Biochemist: Which surface does this minibinder cover on its target, a carboxymuconolactone decarboxylase-like domain-containing protein?

The target sequence is: MTARLDYAAQSPELFKKLGVYSHAAHTASIEGAIIDLVNIRASQLNGCGFCLDMHVKEATLRGERPLRLHHLAAWRESTLFSPRERACLAWTEVLTQLPAQGVPDELYARVRGPLSDQEMVDLTHAVMAINAWNRANVAFRTTPGTLDTAFGLDKAGLA

The starting binder, 89 residues long, is: SERDRKMIGVNQEMIAAAQAFKNDPKTSELSKEDATIIQFFARLMIKSLRSGDSIIAAKAHWWIQFTFDHPDGLTAELQELAAELKRLA

This is the structural model for those sequences.
Amino acid sequence: MTARLDYAAQSPELFKKLGVYSHAAHTASIEGAIIDLVNIRASQLNGCGFCLDMHVKEATLRGERPLRLHHLAAWRESTLFSPRERACLAWTEVLTQLPAQGVPDELYARVRGPLSDQEMVDLTHAVMAINAWNRANVAFRTTPGTLDTAFGLDKAGLA
Amino acid sequence: SERDRKMIGVNQEMIAAAQAFKNDPKTSELSKEDATIIQFFARLMIKSLRSGDSIIAAKAHWWIQFTFDHPDGLTAELQELAAELKRLA
């Protein structure tokens, strides 16, 4: 597979703005371990190899259990995720594969239970941010692992 | 523990580096937008190092370097104009 345009080089100003937004969203009120799950699950659903590769390595370096990562694609059938994590994963999925009829009220109410008002809004931005990265990296076929050394992700021992 | 002491030392060293980016004279040469971006990631880098998240800190450091390497096109355009005006004199 051949990479397409280097979108960071072609529009560095827009790239920097997305960088600020995404990092603000991903370091707000939702804890980093859950942000890892959100980023991985959205990347699985969107087929983003670059983002999936990166976020699995990040979660690994933070001490995430390998079995939880293997269960993540089937999290509804797993017993390894807390009610709070399950709410965040459900929200991630519905916003990543947004139904034409919108978000069902029953689903919204279920997600609201474990989250404060601010956490609900911050989670929404976190999901929007990873989806933006997924779209850019899928559209331009960014090669997985190319930022490993810069981010210290080679230390995960997965490549 | 020895691992904890090593990580504290590494974090303090990287915090000092992040403070240096905030105070770098090159930051004063950037556009206001680029300077704001540098300061955002410098603050994120410091916060992440203090909380022990070296991954977020490494990412923040990378964004700081990217911003220095890709300054506001207006700034680059003004520098190129100034050089052209010198050649015409």
């Amino acid at each position: 597979m051949t990479a397409r345009l280097d979108y960071a080089a072609q529009s560095p100003e827009l790239f920097k703005k997305l960088g600020v937004y995404s990092h603000a969203a991903h370091t707000a009120s939702i804890e980093g371990a859950i942000i890892d799950l959100v980023n991985i699950r959205a990347s699985q659903l969107n087929g983003c190899g670059f983002c999936l590769d990166m976020h699995v390595k990040e979660a690994t370096l933070r001490g995430e259990r390998p079995l939880r990562l293997h269960h993540l694609a089937a999290w509804r059938e797993s017993t390894l995720f807390s009610p709070r994590e399950r709410a965040c994963l459900a929200w991630t999925e519905v916003l990543t594969q947004l139904p034409a009829q919108g978000v069902p009220d029953e689903l919204y109410a279920r997600v609201r239970g474990p989250l404060s008002d601010q956490e609900m809004v911050d989670l929404t931005h976190a999901v929007m941010a990873i989806n933006a990265w997924n779209r850019a990296n899928v559209a331009f076929r960014t090669t997985p692992g190319t930022l490993d050394t810069a981010f210290g992700l080679d230390k995960a021992g997965l490549a | 523990s020895e691992r904890d002491r090593k990580m504290i030392g590494v974090n303090q060293e990287m915090i000092a580096a992040a403070q240096a980016f905030k105070n770098d004279p090159k930051t004063s040469e950037l556009s206001k937008e680029d300077a704001t971006i540098i300061q955002f990631f410098a603050r994120l880098m410091i916060k992440s190092l203090r909380s022990g998240d070296s991954i977020i800190a490494a990412k923040a450091h990378w964004w700081i370097q990217f911003t220095f390497d890709h300054p506001d096109g207006l700034t680059a355009e003004l520098q190129e104009l100034a050089a052209e005006l010198k050649r015409l004199a």

Structural biologist: It covers a helical surface. Binder helix 2 lies along target K16, V20, H23 and T27, while helix 3 reaches target P12, F15 and F151 and the charged E58 and R62. All the structures and binding effects here come from computation rather than measurement.

Biochemist: In the first round, is the target predicted to be bound less tightly after the binder mutations M7L and T67V?

Structural biologist: Binder M7, in helix 1, has no stable target contact, and T67, in helix 3, rests against target K16. No, the prediction is tighter binding, so this becomes the running best. L7 stays off the interface and V67 still meets target K16. Replacing a hydroxyl with a methyl may suit that lysine's hydrocarbon stem, but either mutation could be responsible.

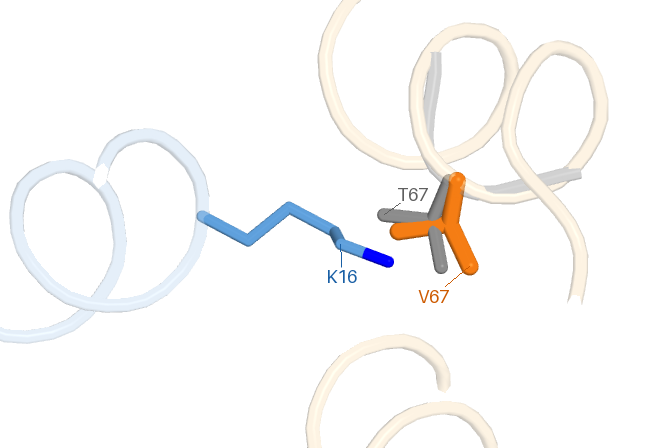
T67V beside target K16, with the old side chain gray, the new one orange and target residues blue. Only one of the repeated predictions is pictured each time, with dashes for its possible hydrogen bonds; the text follows the consensus of the predictions, so the two can differ.

Biochemist: Quick question: are F41W and D53Y predicted to make it bind better?

Structural biologist: Binder F41, in helix 2, covers target G19, V20 and H23, and the binder's loop residue D53 forms a salt bridge with target R62. No, predicted binding stays about the same, and the running best stands. W41 covers the same patch, while Y53 loses the bridge. That bridge may be dispensable, unless the larger ring compensates.

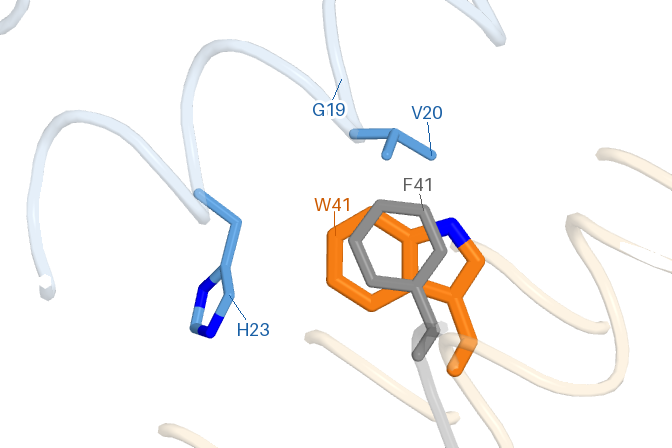
F41W with target G19, V20 and H23.

Biochemist: Does modelled binding survive D53Y and F66W intact?

Structural biologist: Binder D53 pairs with target R62, and F66, in helix 3, nestles among target A8, P12, F15 and K16. No, it is predicted to weaken. The bridge goes, and although W66 keeps the same neighbours, binder H70 loses target P12. Since D53Y is tolerated in the previous round, I suspect tryptophan's bulk.

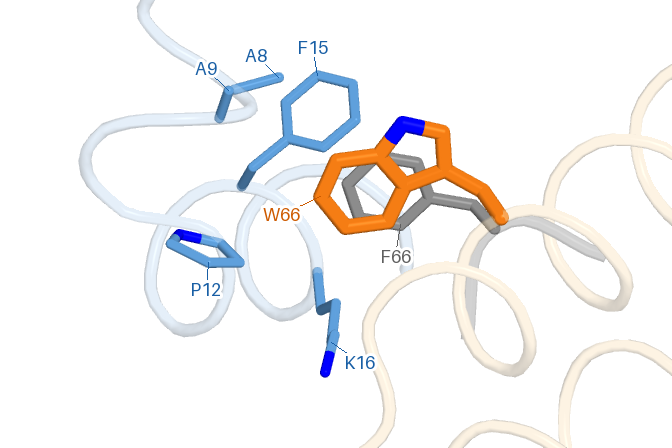
F66W among target A8, P12, F15 and K16.

Biochemist: Give me a call on F40Q with K59Q: keep, cut, or indifferent?

Structural biologist: Binder F40, in helix 2, lies across target V20, H23 and A24. K59, in helix 3, bridges to target E58 and leans on target F151. Cut; modelled binding worsens. Q40 only grazes target V20, while Q59 meets target H23 and F151 and hydrogen-bonds to E58. Lost aromatic packing and lost charge pairing could both contribute.

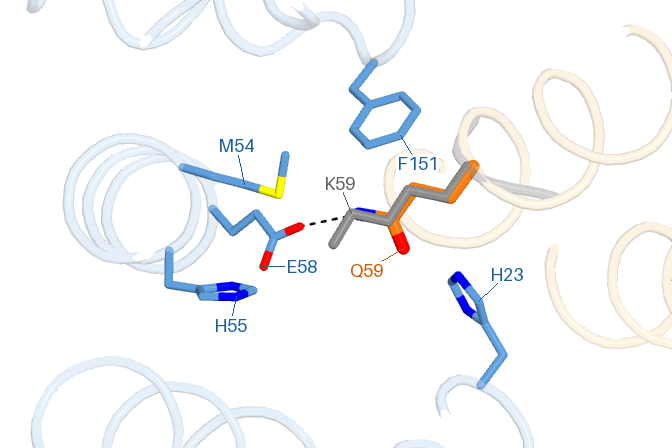
K59Q with target H23, E58 and F151.

Biochemist: Rank F41R plus F66L against the running best: which is predicted to bind more strongly?

Structural biologist: Binder F41 covers target G19, V20 and H23, and F66 sits among target A8, P12, F15 and K16. The running best is predicted to be stronger. R41 trades its packing for a hydrogen bond to the backbone of target G19, and L66 retains only target F15. Neither seems to replace a ring's broad surface.

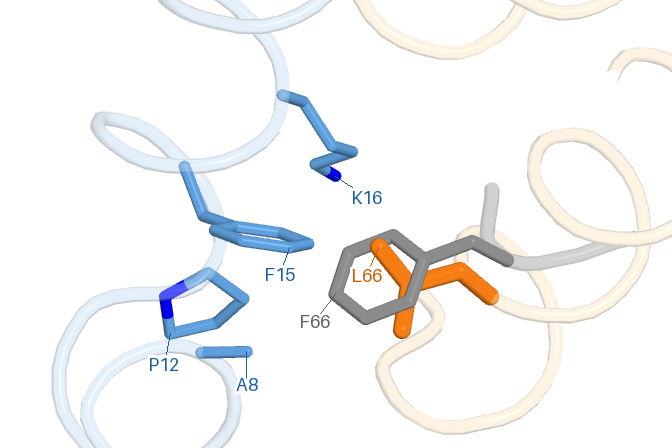
F66L among target A8, P12, F15 and K16.

Biochemist: Would D34E and F40R be expected to hurt how the binder sticks?

Structural biologist: Binder D34, in helix 2, pairs with target K16 near the like-charged target E13, and F40 covers target V20, H23 and A24. Yes, they're predicted to hurt badly. E34 preserves both charge interactions, but R40 just brushes target V20. That points toward losing the phenylalanine, though this round doesn't isolate it.

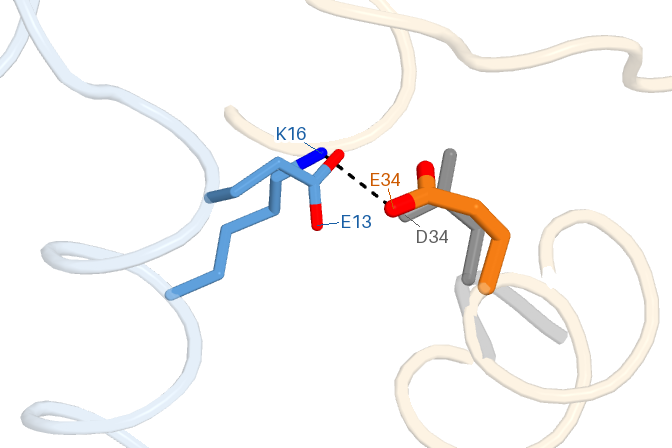
D34E beside target E13 and K16.

Biochemist: Is the target expected to be held less tightly after D34W and I55H?

Structural biologist: Binder D34 bridges to target K16, and I55, in helix 3, sits against target E58, L61 and R62. Yes, far less tightly in the model. W34 rests on target P12, E13 and K16. H55 meets target E58, L61, F151 and L153, hydrogen-bonding to E58 and the F151 backbone. Binder positions 34 and 53 both lose their salt bridges, and the new contacts may not repay that or the cost of burying a polar ring.

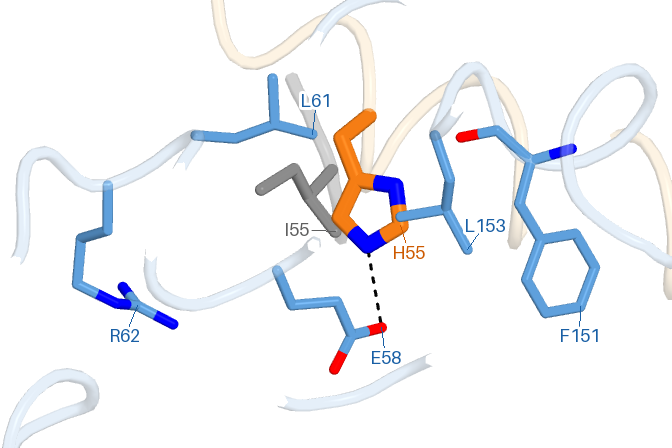
I55H with target E58, L61, R62, F151 and L153.

Biochemist: Briefly, do F40A and F41Y improve predicted binding?

Structural biologist: Together these two binder rings cover target G19, V20, H23 and A24. No, computed binding is much worse. A40 makes no lasting contact, while Y41 still touches target V20 and H23 and hydrogen-bonds to the target backbone at G19 and V20. Alanine is probably too short to cover this patch, though tyrosine's hydroxyl may also carry a cost.

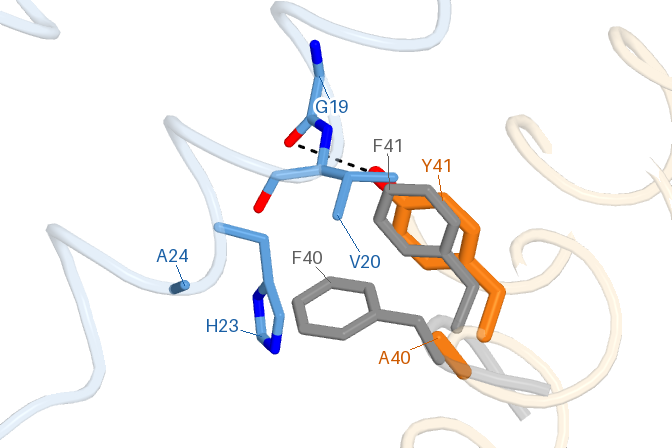
F41Y and F40A with target G19, V20, H23 and A24.

Biochemist: Does computed binding come through F40M and K59R intact?

Structural biologist: Binder F40 spans target V20, H23 and A24, and K59 engages target E58 and F151. No, it is expected to weaken. R59 keeps both the salt bridge and the packing, whereas M40 reaches only target V20. Being hydrophobic may not be enough at position 40 without the ring's flat shape.

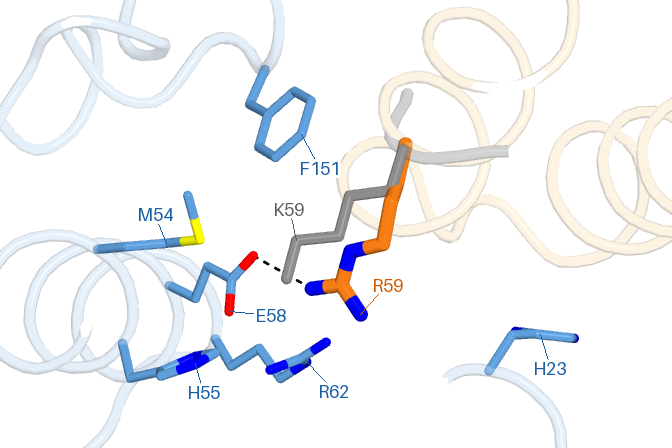
K59R with target H23, E58, R62 and F151.

Biochemist: Keep, cut, or indifferent on F40W with I55M?

Structural biologist: Binder F40 lies on target V20, H23 and A24, and I55 on target E58, L61 and R62. Cut; predicted binding worsens sharply. The binder can't be placed reliably on the target, so there are no trustworthy contacts to explain the result.

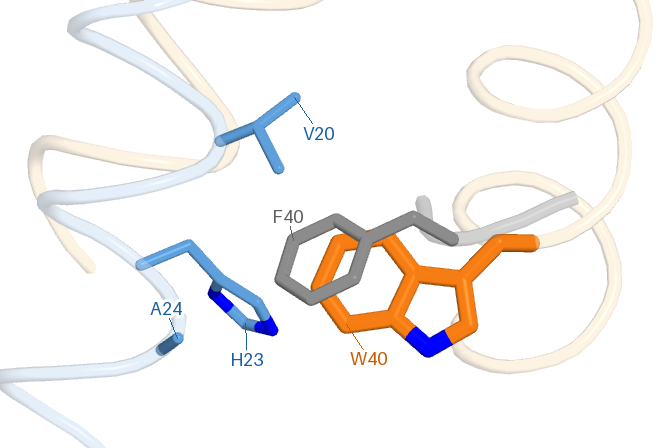
F40W with target V20, H23 and A24.

Biochemist: Which has the stronger predicted binding, the running best or a variant with F40E and A58E?

Structural biologist: Binder F40 covers the patch around target V20, and A58, in helix 3, touches target F151. The running best, by a wide predicted margin. Binder E40 hardly reaches target V20, and the binder's new E58 still lies against target F151. Both put charge beside nonpolar groups, which is probably unfavorable.

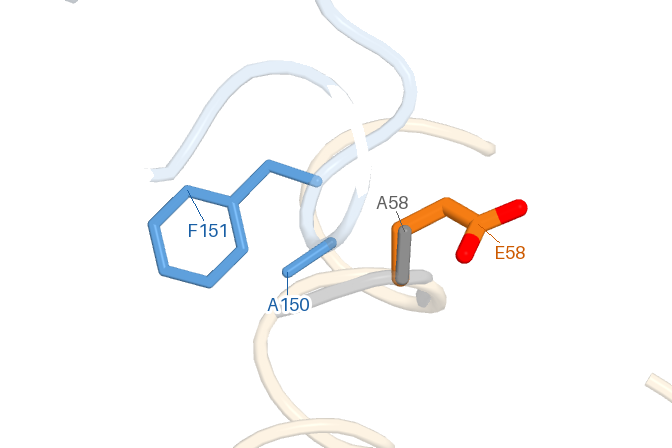
A58E beside target A150 and F151.

Biochemist: Would F40D and I56F hurt the binder's modelled grip?

Structural biologist: Binder F40 spans target V20, H23 and A24, while I56, in helix 3, only skims target T27 and R62. Yes, they're predicted to hurt. D40 retains just target V20, though F56 settles against target H23, H26 and T27. Binder W63 also loses its packing against target H23. The added ring apparently can't make up for these losses.

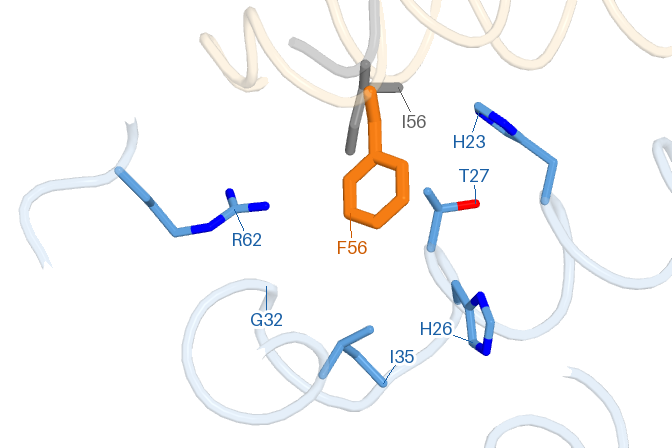
I56F with target H23, H26, T27 and R62.

Biochemist: Is the target predicted to be bound less tightly after E33D and I56V?

Structural biologist: Binder E33, in helix 2, pairs with target K17 near target E13, and I56 skims target T27 and R62. No, about equally tightly in the prediction, so the running best stays. D33 scarcely reaches target K17, and V56 remains marginal. Losing the bridge may be offset by less repulsion from target E13.

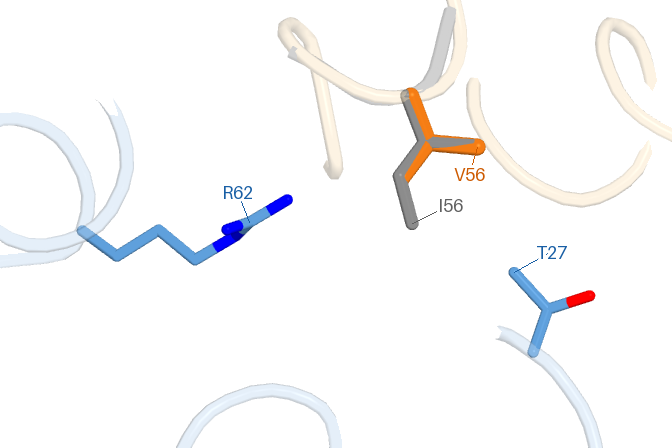
I56V near target T27 and R62.

Biochemist: A quick one: are K47A and I55R expected to make it bind better?

Structural biologist: Binder K47, in helix 2, grazes target T27, and I55 fits against target E58, L61 and R62. No, it is predicted to bind worse. A47 loses touch, and R55 keeps only target L61. A long, positive side chain may fit poorly near target R62, though K47A could contribute.

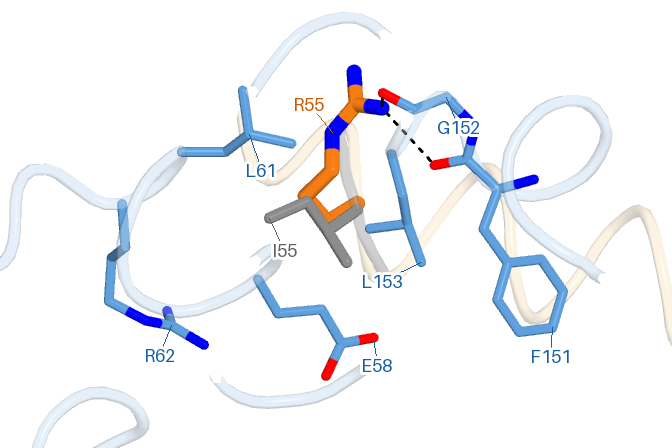
I55R with target E58, L61 and R62.

Biochemist: Does modelled binding survive P71N and T75P intact?

Structural biologist: Both are binder loop positions without a stable target contact. Yes, and it is predicted to improve, making this the running best. Neither N71 nor P75 engages the target, and some contacts disappear, including binder V67 against target K16. The contacts don't explain the gain; a change in the loop's shape or stiffness is one possibility.

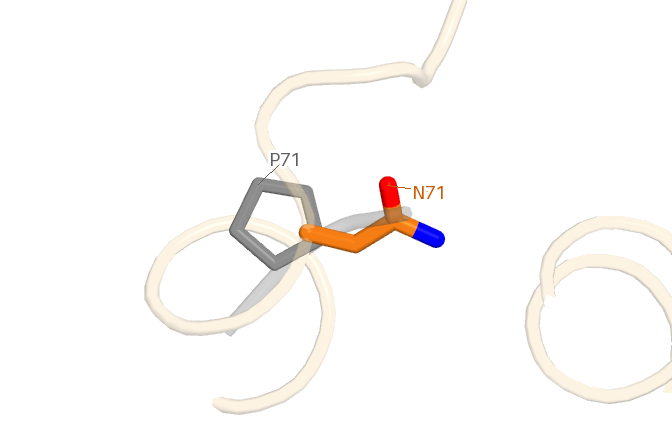
P71N, with no target residue close enough to be drawn.

Biochemist: What's your call on R3K with I55V: keep, cut, or indifferent?

Structural biologist: Binder R3, in helix 1, is off the interface, and I55 meets target E58, L61 and R62. Indifferent; computed binding is flat, and neither is carried forward. K3 makes no lasting contact, and V55 keeps isoleucine's partners, suggesting that a smaller branched hydrophobic residue suffices.

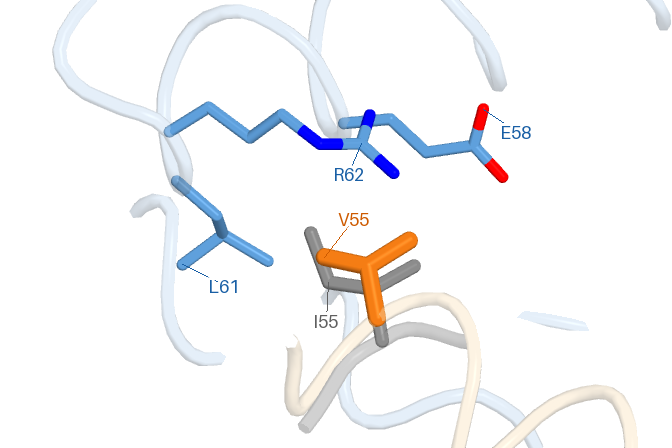
I55V against target E58, L61 and R62.

Biochemist: Rank N11L plus I56L against the running best: which is predicted to be stronger?

Structural biologist: Binder N11, in helix 1, has no regular target partner, and I56 brushes target T27 and R62. Neither; they look equivalent in the model, so the running best stands. L11 stays off the interface, and L56 only grazes target H23 and T27. Both may be too peripheral for these swaps to matter.

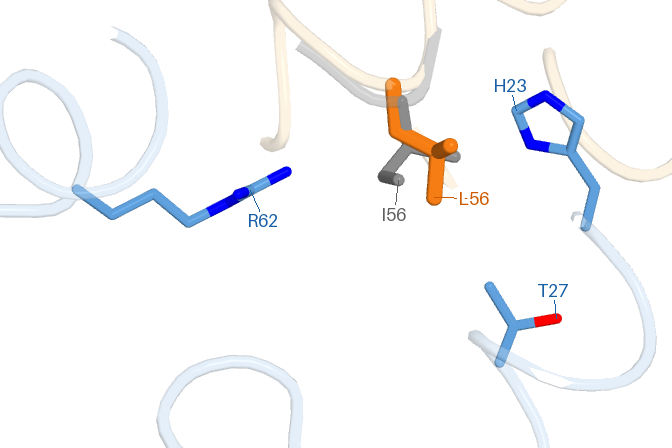
I56L near target H23, T27 and R62.

Biochemist: Would I56L with W63F be expected to hurt how the binder sticks?

Structural biologist: Binder I56 is marginal, but W63, in helix 3, contacts target F15, K16, G19, H23 and W133 and hydrogen-bonds to H23. No, the prediction shows no real effect, and the running best is unchanged. L56 stays peripheral, and F63 keeps target F15, G19 and H23 without the hydrogen bond. Binder F41 regains target G19 and binder V67 regains target K16, which may compensate.

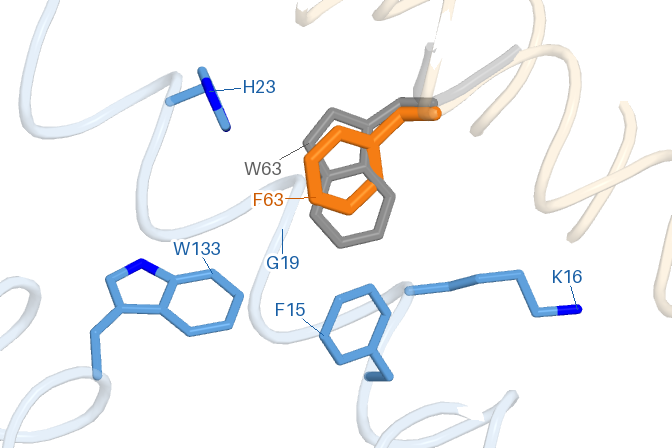
W63F among target F15, K16, G19, H23 and W133.

Biochemist: Which design comes out best overall?

Structural biologist: The one carrying M7L, T67V, P71N and T75P. It is predicted to bind far better than the start, with a confidently modelled interface. None of those residues holds a stable target contact in it, and because they arrive in pairs, none earns individual credit.

Its sequence is: SERDRKLIGVNQEMIAAAQAFKNDPKTSELSKEDATIIQFFARLMIKSLRSGDSIIAAKAHWWIQFVFDHNDGLPAELQELAAELKRLA

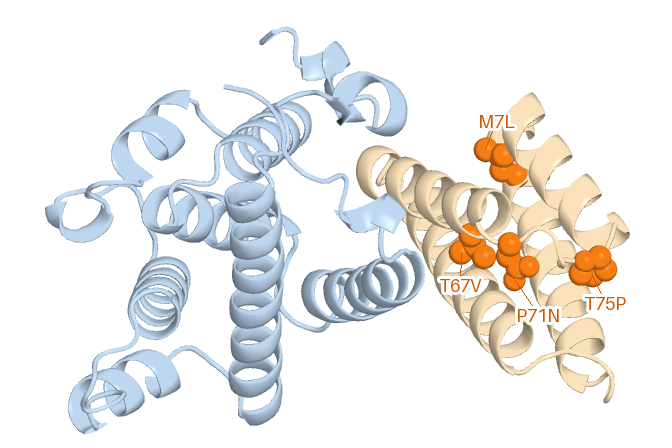
The final complex, with the target pale blue, the binder pale orange and the side chains changed by M7L, T67V, P71N and T75P as orange spheres.

Biochemist: So what does this target want from a binder?

Structural biologist: The predictions favor a well-fitted hydrophobic face with charges around it. On binder helix 2, that means phenylalanine at 40, over target V20, H23 and A24. Every variant replacing it fares worse, although each carries a second mutation. Phenylalanine or tryptophan appears to serve at 41.

On binder helix 3, they favor isoleucine or valine at 55 against target L61, tryptophan or phenylalanine at 63, and phenylalanine at 66 near target P12 and F15. Binder I37, L44 and W62 also line the interface but are untested. The best design keeps salt bridges from binder D34 and K59 to target K16 and E58, while those from binder E33 and D53 look more negotiable.

The predictions argue against charged or polar replacements at binder positions 40, 41, 55 and 58, against resizing the rings at 40 and 66, and against giving up close packing for extra hydrogen bonds.